Researcher: Which surface of the target does this minibinder cover? The target is a DUF3006 domain-containing protein from Halobacillus: MRYTIDRFENGKAVLLEKGNEFNEKLIPIERMPSHAKEGDLVEPADLGHGKDYQVLEQETAERRKQAKEKLEKLKKKNKKK

The starting binder has 73 residues: QNFLNGKFPYRRIMEIMADLGISREKAILFLERYPGKVDEFMENLRKEHPFLTLKQRVELLIERFKDEIEELQ

Computed backbone of the complex, before any changes:
């Protein structure tokens, strides 16, 4: 199951499940890879050392590009006076 | 400061607004005056654009409600 890290909050990573983004999963930051950032795509993995997730690096890079393009389109559309 | 912690984390939203240049006082007033509109806007963004992070959604929130935020004292 793949998740997006929506934000870090109160010592936890808030994960949104792909396909069911209204359900938030709260995971202590210590269980995420130390390099994990908001916007990363992660999936459960047994990495040892108390880490329960891995970052999907290539998929994250592709998704960040798509999100950046979408954000710029939305900013132009949301412009108002 | 007594923010509602329903579906959306208004304290974190206020903090992001402050990081993006809105005074904390204006951010608090805005969130207290317009909670229904903020909830609707943020919910629609999560439904329609699930790849955006909270910070990116707050960037859009500020742009959408720029005039309302500027009018608060």
């Amino acid at each position: 199951m793949r998740y997006t890290i929506d934000r870090f909050e109160n010592g936890k990573a808030v994960l949104l499940e792909k396909g069911n983004e209204f359900n938030e999963k709260l995971i202590p930051i210590e269980r995420m890879p130390s390099h994990a950032k908001e916007g990363d795509l992660v999936e459960p993995a047994d990495l040892g050392h108390g880490k329960d997730y891995q970052v999907l690096e290539q998929e994250t890079a592709e998704r960040r590009k798509q999100a950046k393009e979408k954000l710029e389109k939305l900013k132009k559309k949301n412009k108002k006076k | 400061q007594n923010f509602l912690n329903g579906k959306f984390p208004y304290r974190r939203i206020m903090e992001i607004m402050a990081d993006l240049g809105i005074s904390r006082e204006k951010a608090i007033l805005f969130l207290e005056r317009y909670p229904g509109k903020v909830d609707e806007f943020m919910e629609n963004l999560r439904k329609e654009h699930p790849f955006l992070t909270l910070k990116q959604r707050v960037e859009l929130l500020i742009e959408r409600f720029k005039d309302e935020i500027e009018e608060l004292q």

Modeller: The site spans strands, loops and a helical stretch, mixing charged and hydrophobic side chains. All structures and binding outcomes here are predicted, not measured. The starting binder, our first baseline, has no reliable pose, so its contacts are unknown.

Researcher: Tell me whether Lys47Val/His49Gln, in the binder's helix 3 and the following loop, binds better or worse.

Modeller: Neither; predicted binding is about equal. The pose remains uncertain.

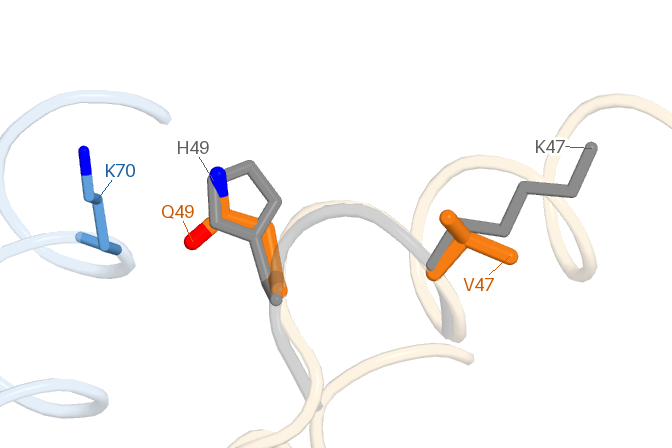
Lys47Val/His49Gln with target Lys70; old side chains are gray, new ones orange and target residues blue. Each close-up shows one of several predicted models, with close polar atoms joined by dashes; the text counts only contacts that most of the models share.

Researcher: Could His49Asp/Asp67Gln, in that loop and helix 4, boost affinity?

Modeller: No, it is predicted to reduce binding. No dependable contacts explain why.

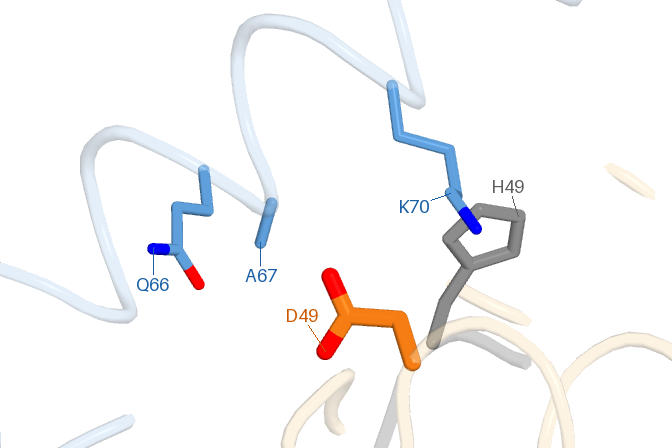
His49Asp with target Gln66, Ala67 and Lys70.

Researcher: Were the binder to carry Glu43Met/Phe51Tyr, in helix 3 and the loop, how would it fare?

Modeller: On par with the baseline, by prediction. Removing a charge and adding a ring hydroxyl leaves the placement unresolved.

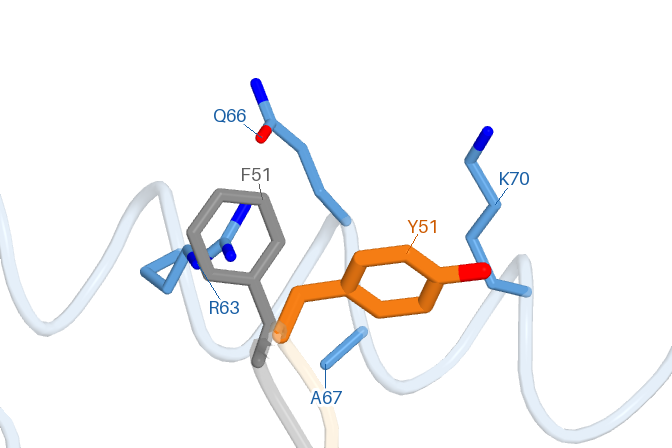
Phe51Tyr with target Arg63, Gln66, Ala67 and Lys70.

Researcher: Is binding better or worse with Pro9Gln/Pro50Lys, replacing two loop prolines?

Modeller: Worse, as modelled. Proline restricts the backbone, so these loops may loosen, though no reliable pose supports that.

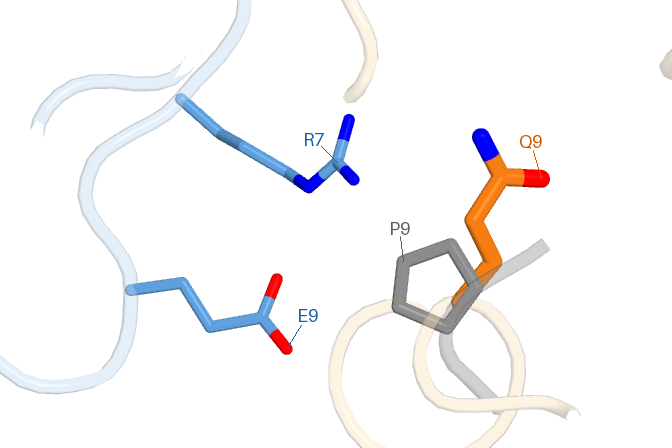
Pro9Gln with target Arg7 and Glu9.

Researcher: Could Phe41Leu/Leu60His, in helices 3 and 4, strengthen binding?

Modeller: No, computed binding weakens. The pose is unsettled, and neither edit can be blamed alone.

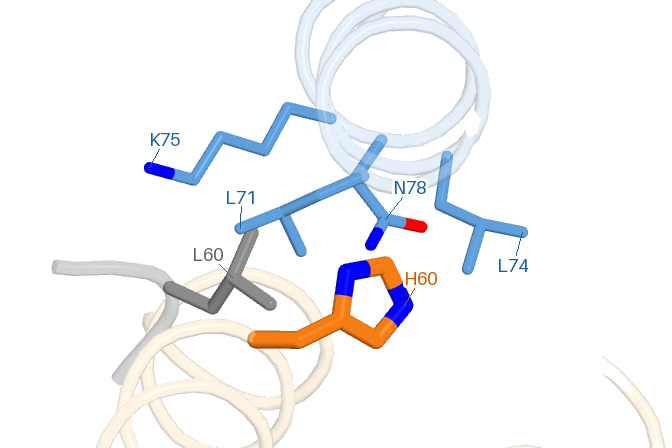
Leu60His with target Leu71, Leu74, Lys75 and Asn78.

Researcher: How would Phe41Tyr/Leu60Ser fare at the same positions?

Modeller: It is predicted to trail the baseline, again without a clear pose. Both variants make position 60 more polar, perhaps sacrificing hydrophobic packing, but both also replace binder Phe41.

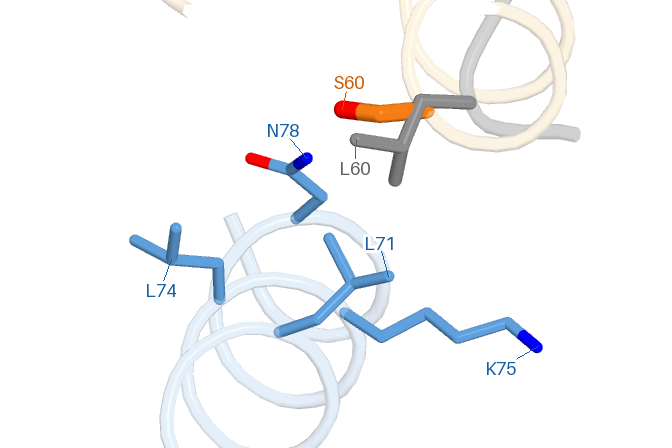
Leu60Ser with target Leu71, Leu74, Lys75 and Asn78.

Researcher: Tell me whether Lys47Trp/Arg64Leu, swapping charges for hydrophobic groups in helices 3 and 4, helps or hurts.

Modeller: Neither; modelled binding is similar. Binder Leu64 rests against target Asn78, while binder Trp47 finds no lasting partner.

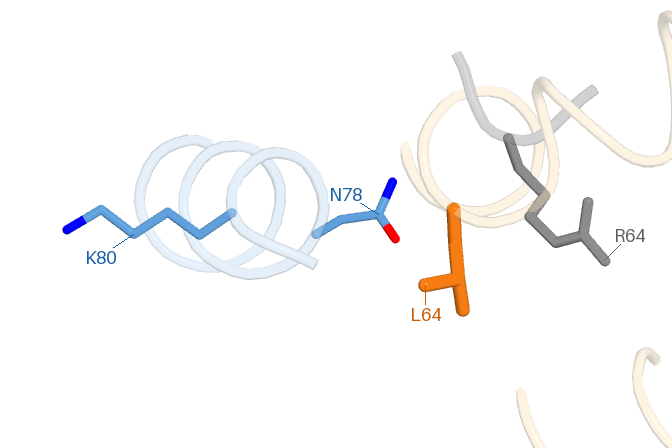
Arg64Leu with target Asn78 and Lys80.

Researcher: Could Gln56Arg/Glu59Lys, both in helix 4, raise affinity?

Modeller: No, predicted affinity falls. The placement is uncertain, but added positive charge may be unwelcome near the target's lysine-rich helical stretch.

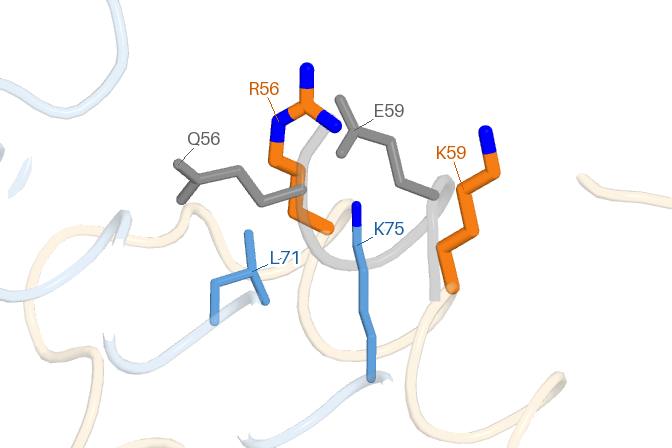
Gln56Arg/Glu59Lys with target Leu71 and Lys75.

Researcher: Were the binder to carry Glu15Asn/Leu54Pro, in helices 1 and 4, how would it compare?

Modeller: Worse than the baseline, by prediction. Proline lacks a backbone hydrogen-bond donor, a possible cost that the unresolved pose cannot confirm.

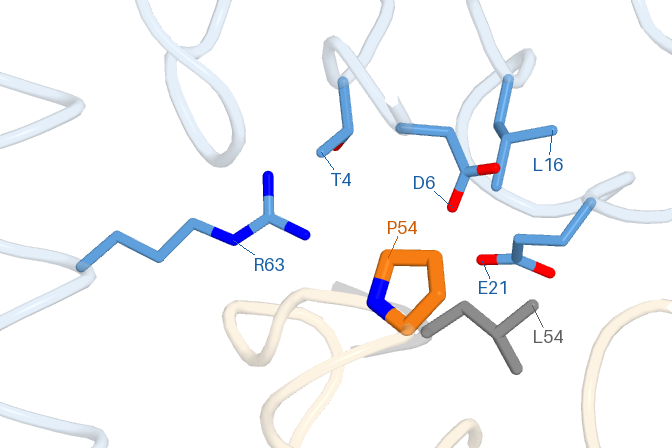
Leu54Pro with target Thr4, Asp6, Leu16, Glu21 and Arg63.

Researcher: Does Arg12Val/Glu63Asp, also in helices 1 and 4, bind better or worse?

Modeller: Worse, as computed, with no trustworthy contacts to inspect. Both new residues favor helices less than the old ones, which might contribute.

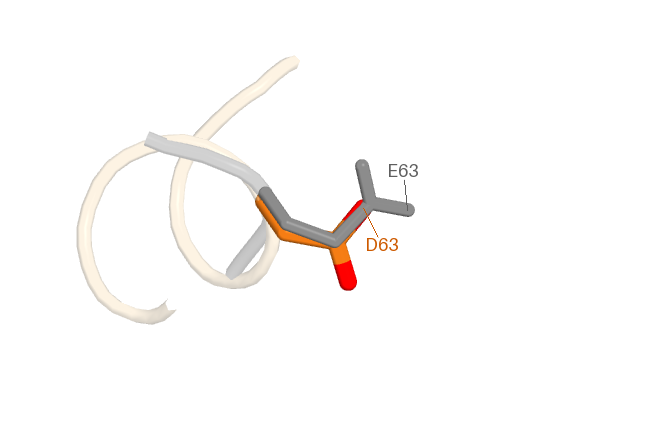
Glu63Asp, with no target residue close enough to draw.

Researcher: Could Arg46Tyr/Glu63Gly, in helices 3 and 4, boost binding?

Modeller: No, binding is expected to stay level. Binder Tyr46 lies against target Gly19 and hydrogen-bonds to its backbone, while binder Gly63 grazes target Asn78. A hydrogen bond need not bring a net gain.

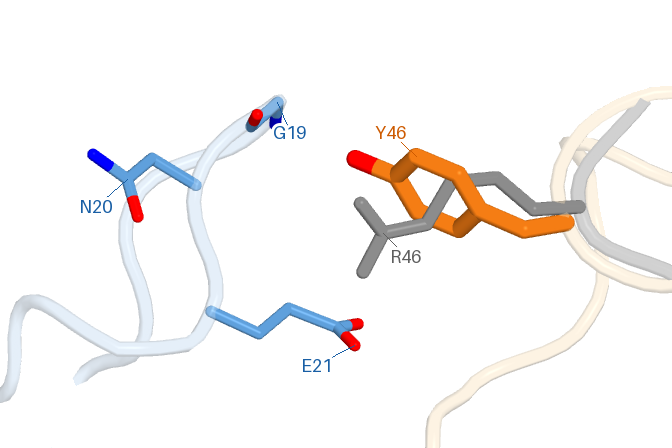
Arg46Tyr with target Gly19, Asn20 and Glu21.

Researcher: How would Glu63Phe/Arg64Asn, neighbors in helix 4, fare?

Modeller: About like the baseline, in the prediction. Binder Phe63 leans on target Lys75 and binder Asn64 brushes target Asn78, contacts perhaps too peripheral to matter.

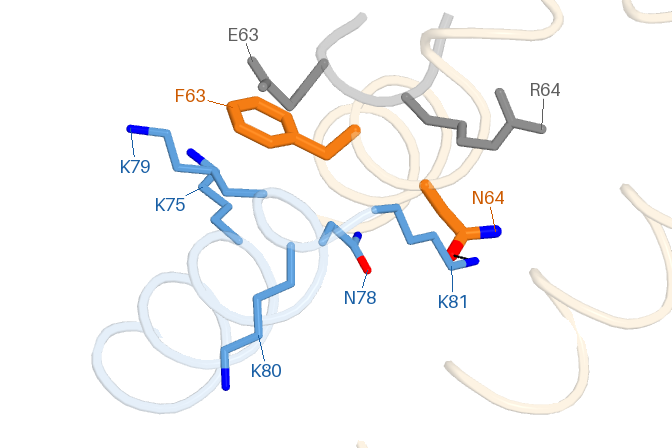
Glu63Phe/Arg64Asn with target Lys75, Asn78, Lys79, Lys80 and Lys81.

Researcher: Tell me whether Phe8Tyr/Ala18Ile, in an early loop and helix 1, improves or weakens binding.

Modeller: Neither; computed binding is about equal, plausibly because neither new residue steadily touches the target.

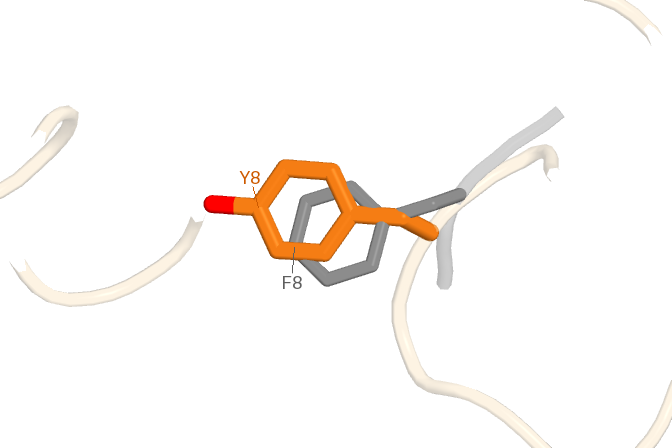
Phe8Tyr, with no target residue near enough to show.

Researcher: Could Lys47Ile/Arg64Asp, in helices 3 and 4, increase affinity?

Modeller: No, modelled affinity drops. Other variants tolerate replacements at both positions, and the uncertain pose leaves this loss unexplained.

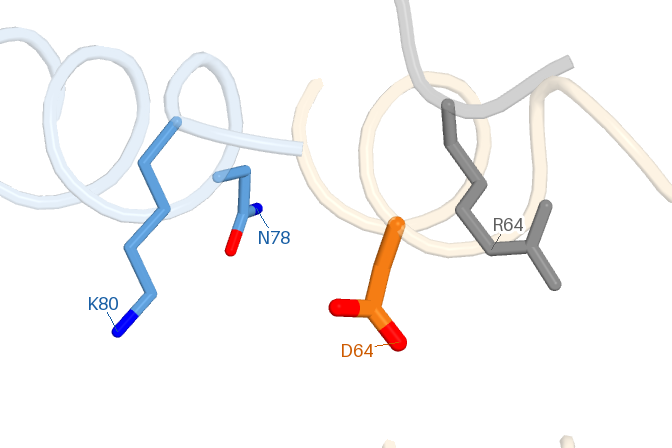
Arg64Asp with target Asn78 and Lys80.

Researcher: Were the binder to carry Thr53Ile/Gln56Glu, just before and within helix 4, how would it fare?

Modeller: The baseline is still the starting binder, so the old contacts are unknown. This variant is predicted to bind far better and becomes the baseline. Binder Ile53 nestles against target Asp6 and Glu38. Binder Glu56 forms a salt bridge with target Arg63 and touches target Leu71. Extra nonpolar surface and a complementary charge may together anchor the binder across the site, but their contributions cannot be separated.

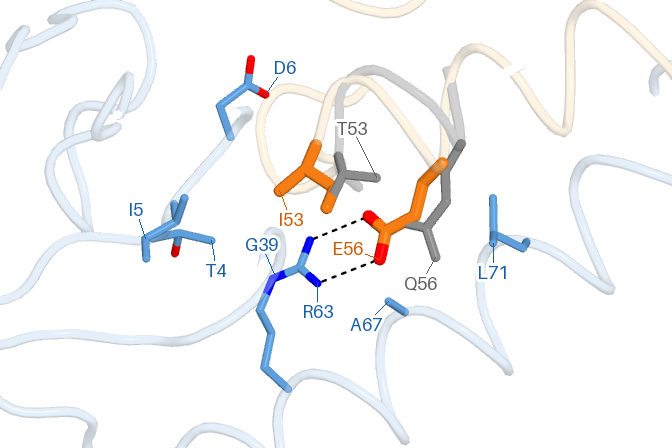
Thr53Ile/Gln56Glu with target Thr4, Ile5, Asp6, Gly39, Arg63, Ala67 and Leu71.

Researcher: Is binding better or worse with Gln1Ser/Phe51Ile, at the N-terminus and in the loop before helix 4?

Modeller: Binder Gln1 has no steady contact. Binder Phe51 lies against target Arg63, Gln66 and Ala67, its backbone hydrogen-bonding to that arginine. Predicted binding is better, and both edits join the baseline. Binder Ile51 keeps the hydrogen bond and meets target Arg63, Gln66 and Lys70. Nearby, binder His49 gains a hydrogen bond to target Lys70, binder Leu52 reaches target Ala67, and binder Pro50 shifts from target Phe22 to Glu21. The smaller hydrophobic side chain may let the loop settle more snugly. Binder Ser1 has no lasting contact, although neither edit is isolated.

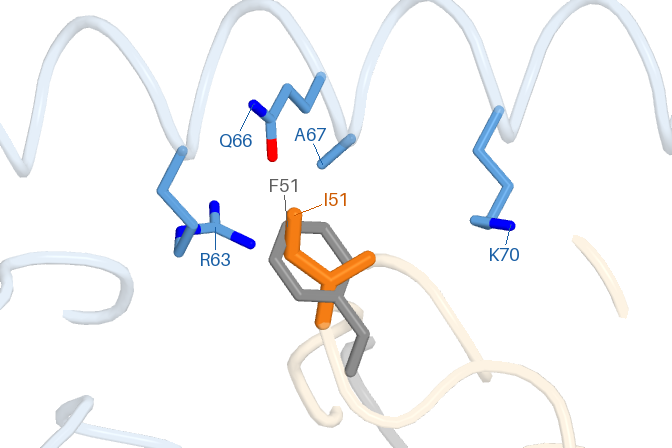
Phe51Ile with target Arg63, Gln66, Ala67 and Lys70.

Researcher: Could Ile51Asp/Arg57Gln, in that loop and helix 4, boost affinity?

Modeller: Binder Ile51 makes the contacts just described, and binder Arg57 forms a salt bridge with target Asp6, close to the like charge of target Arg7. Predicted affinity falls, so the baseline stands. Binder Asp51 retains the backbone hydrogen bond and gains a salt bridge to target Lys70, but loses the packing, while binder Gln57 disengages. Binder Arg46 also loses its bonds to target Glu21 and Glu24, and binder Leu52 leaves target Ala67. The new charge pair apparently cannot repay those losses.

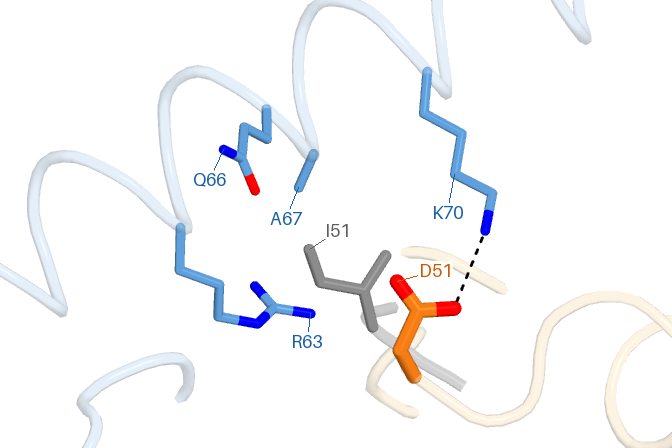
Ile51Asp with target Arg63, Gln66, Ala67 and Lys70.

Researcher: How would Leu54Phe/Lys66Ser, both in helix 4, fare?

Modeller: Binder Leu54 rests on target Arg7 and hydrogen-bonds through its backbone to target Asp6; binder Lys66 has no stable partner. The variant is predicted to be on par with the baseline and is not kept. Binder Phe54 preserves those contacts, adding packing and a backbone-to-backbone hydrogen bond with target Asp6. Binder Pro9 reaches target Glu9, and binder Ser66 stays free. Why the added contacts bring no gain is unclear.

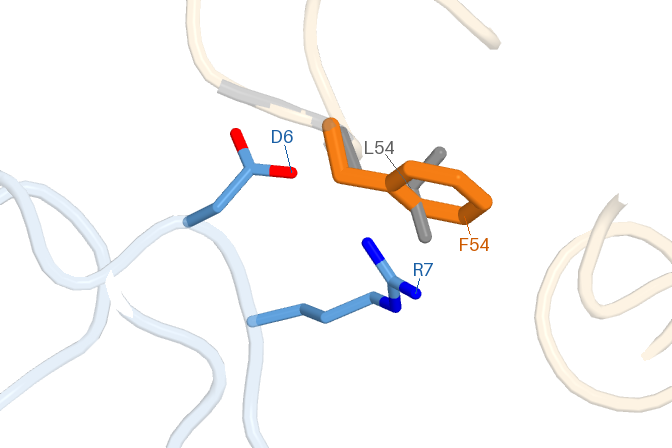
Leu54Phe with target Asp6 and Arg7.

Researcher: Which design is best overall?

Modeller: The one carrying Gln1Ser/Phe51Ile/Thr53Ile/Gln56Glu, which has a confidently modelled interface and is predicted to bind far better than the start: SNFLNGKFPYRRIMEIMADLGISREKAILFLERYPGKVDEFMENLRKEHPILILKERVELLIERFKDEIEELQ

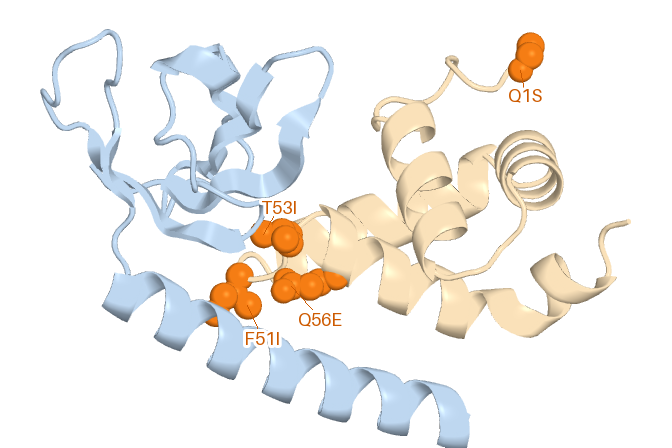
The final complex, with the target pale blue, the binder pale orange and side chains that differ from the start as orange spheres.

Researcher: What does this target want from a binder?

Modeller: The predictions favor an interface built on the binder's loop at positions 49 to 53 and the adjoining helix 4. Aliphatic side chains supply much of the packing: Ile51 against target Arg63, Gln66 and Lys70; Leu52 against target Ala67, Lys70 and Leu71; Ile53 against target Asp6, Glu38 and Gly39; and Leu60 against target Leu71, Leu74 and Lys75. Even charged target residues offer carbon stems to pack against. Binder position 54 accepts leucine or phenylalanine.

Around that patch, they favor complementary charges. Binder Glu56 and Glu59 pair with target Arg63 and Lys75, while binder Arg12, Arg46 and Arg57 pair with target Glu38, Glu24 and Asp6, respectively.

They disfavor variants that put positive charges at binder positions 56 and 59, a polar residue at 60 or proline at 54, that combine aspartate at 51 with loss of Arg57, or that remove both Pro9 and Pro50. Because the edits come in pairs, each warning about a single position remains an inference.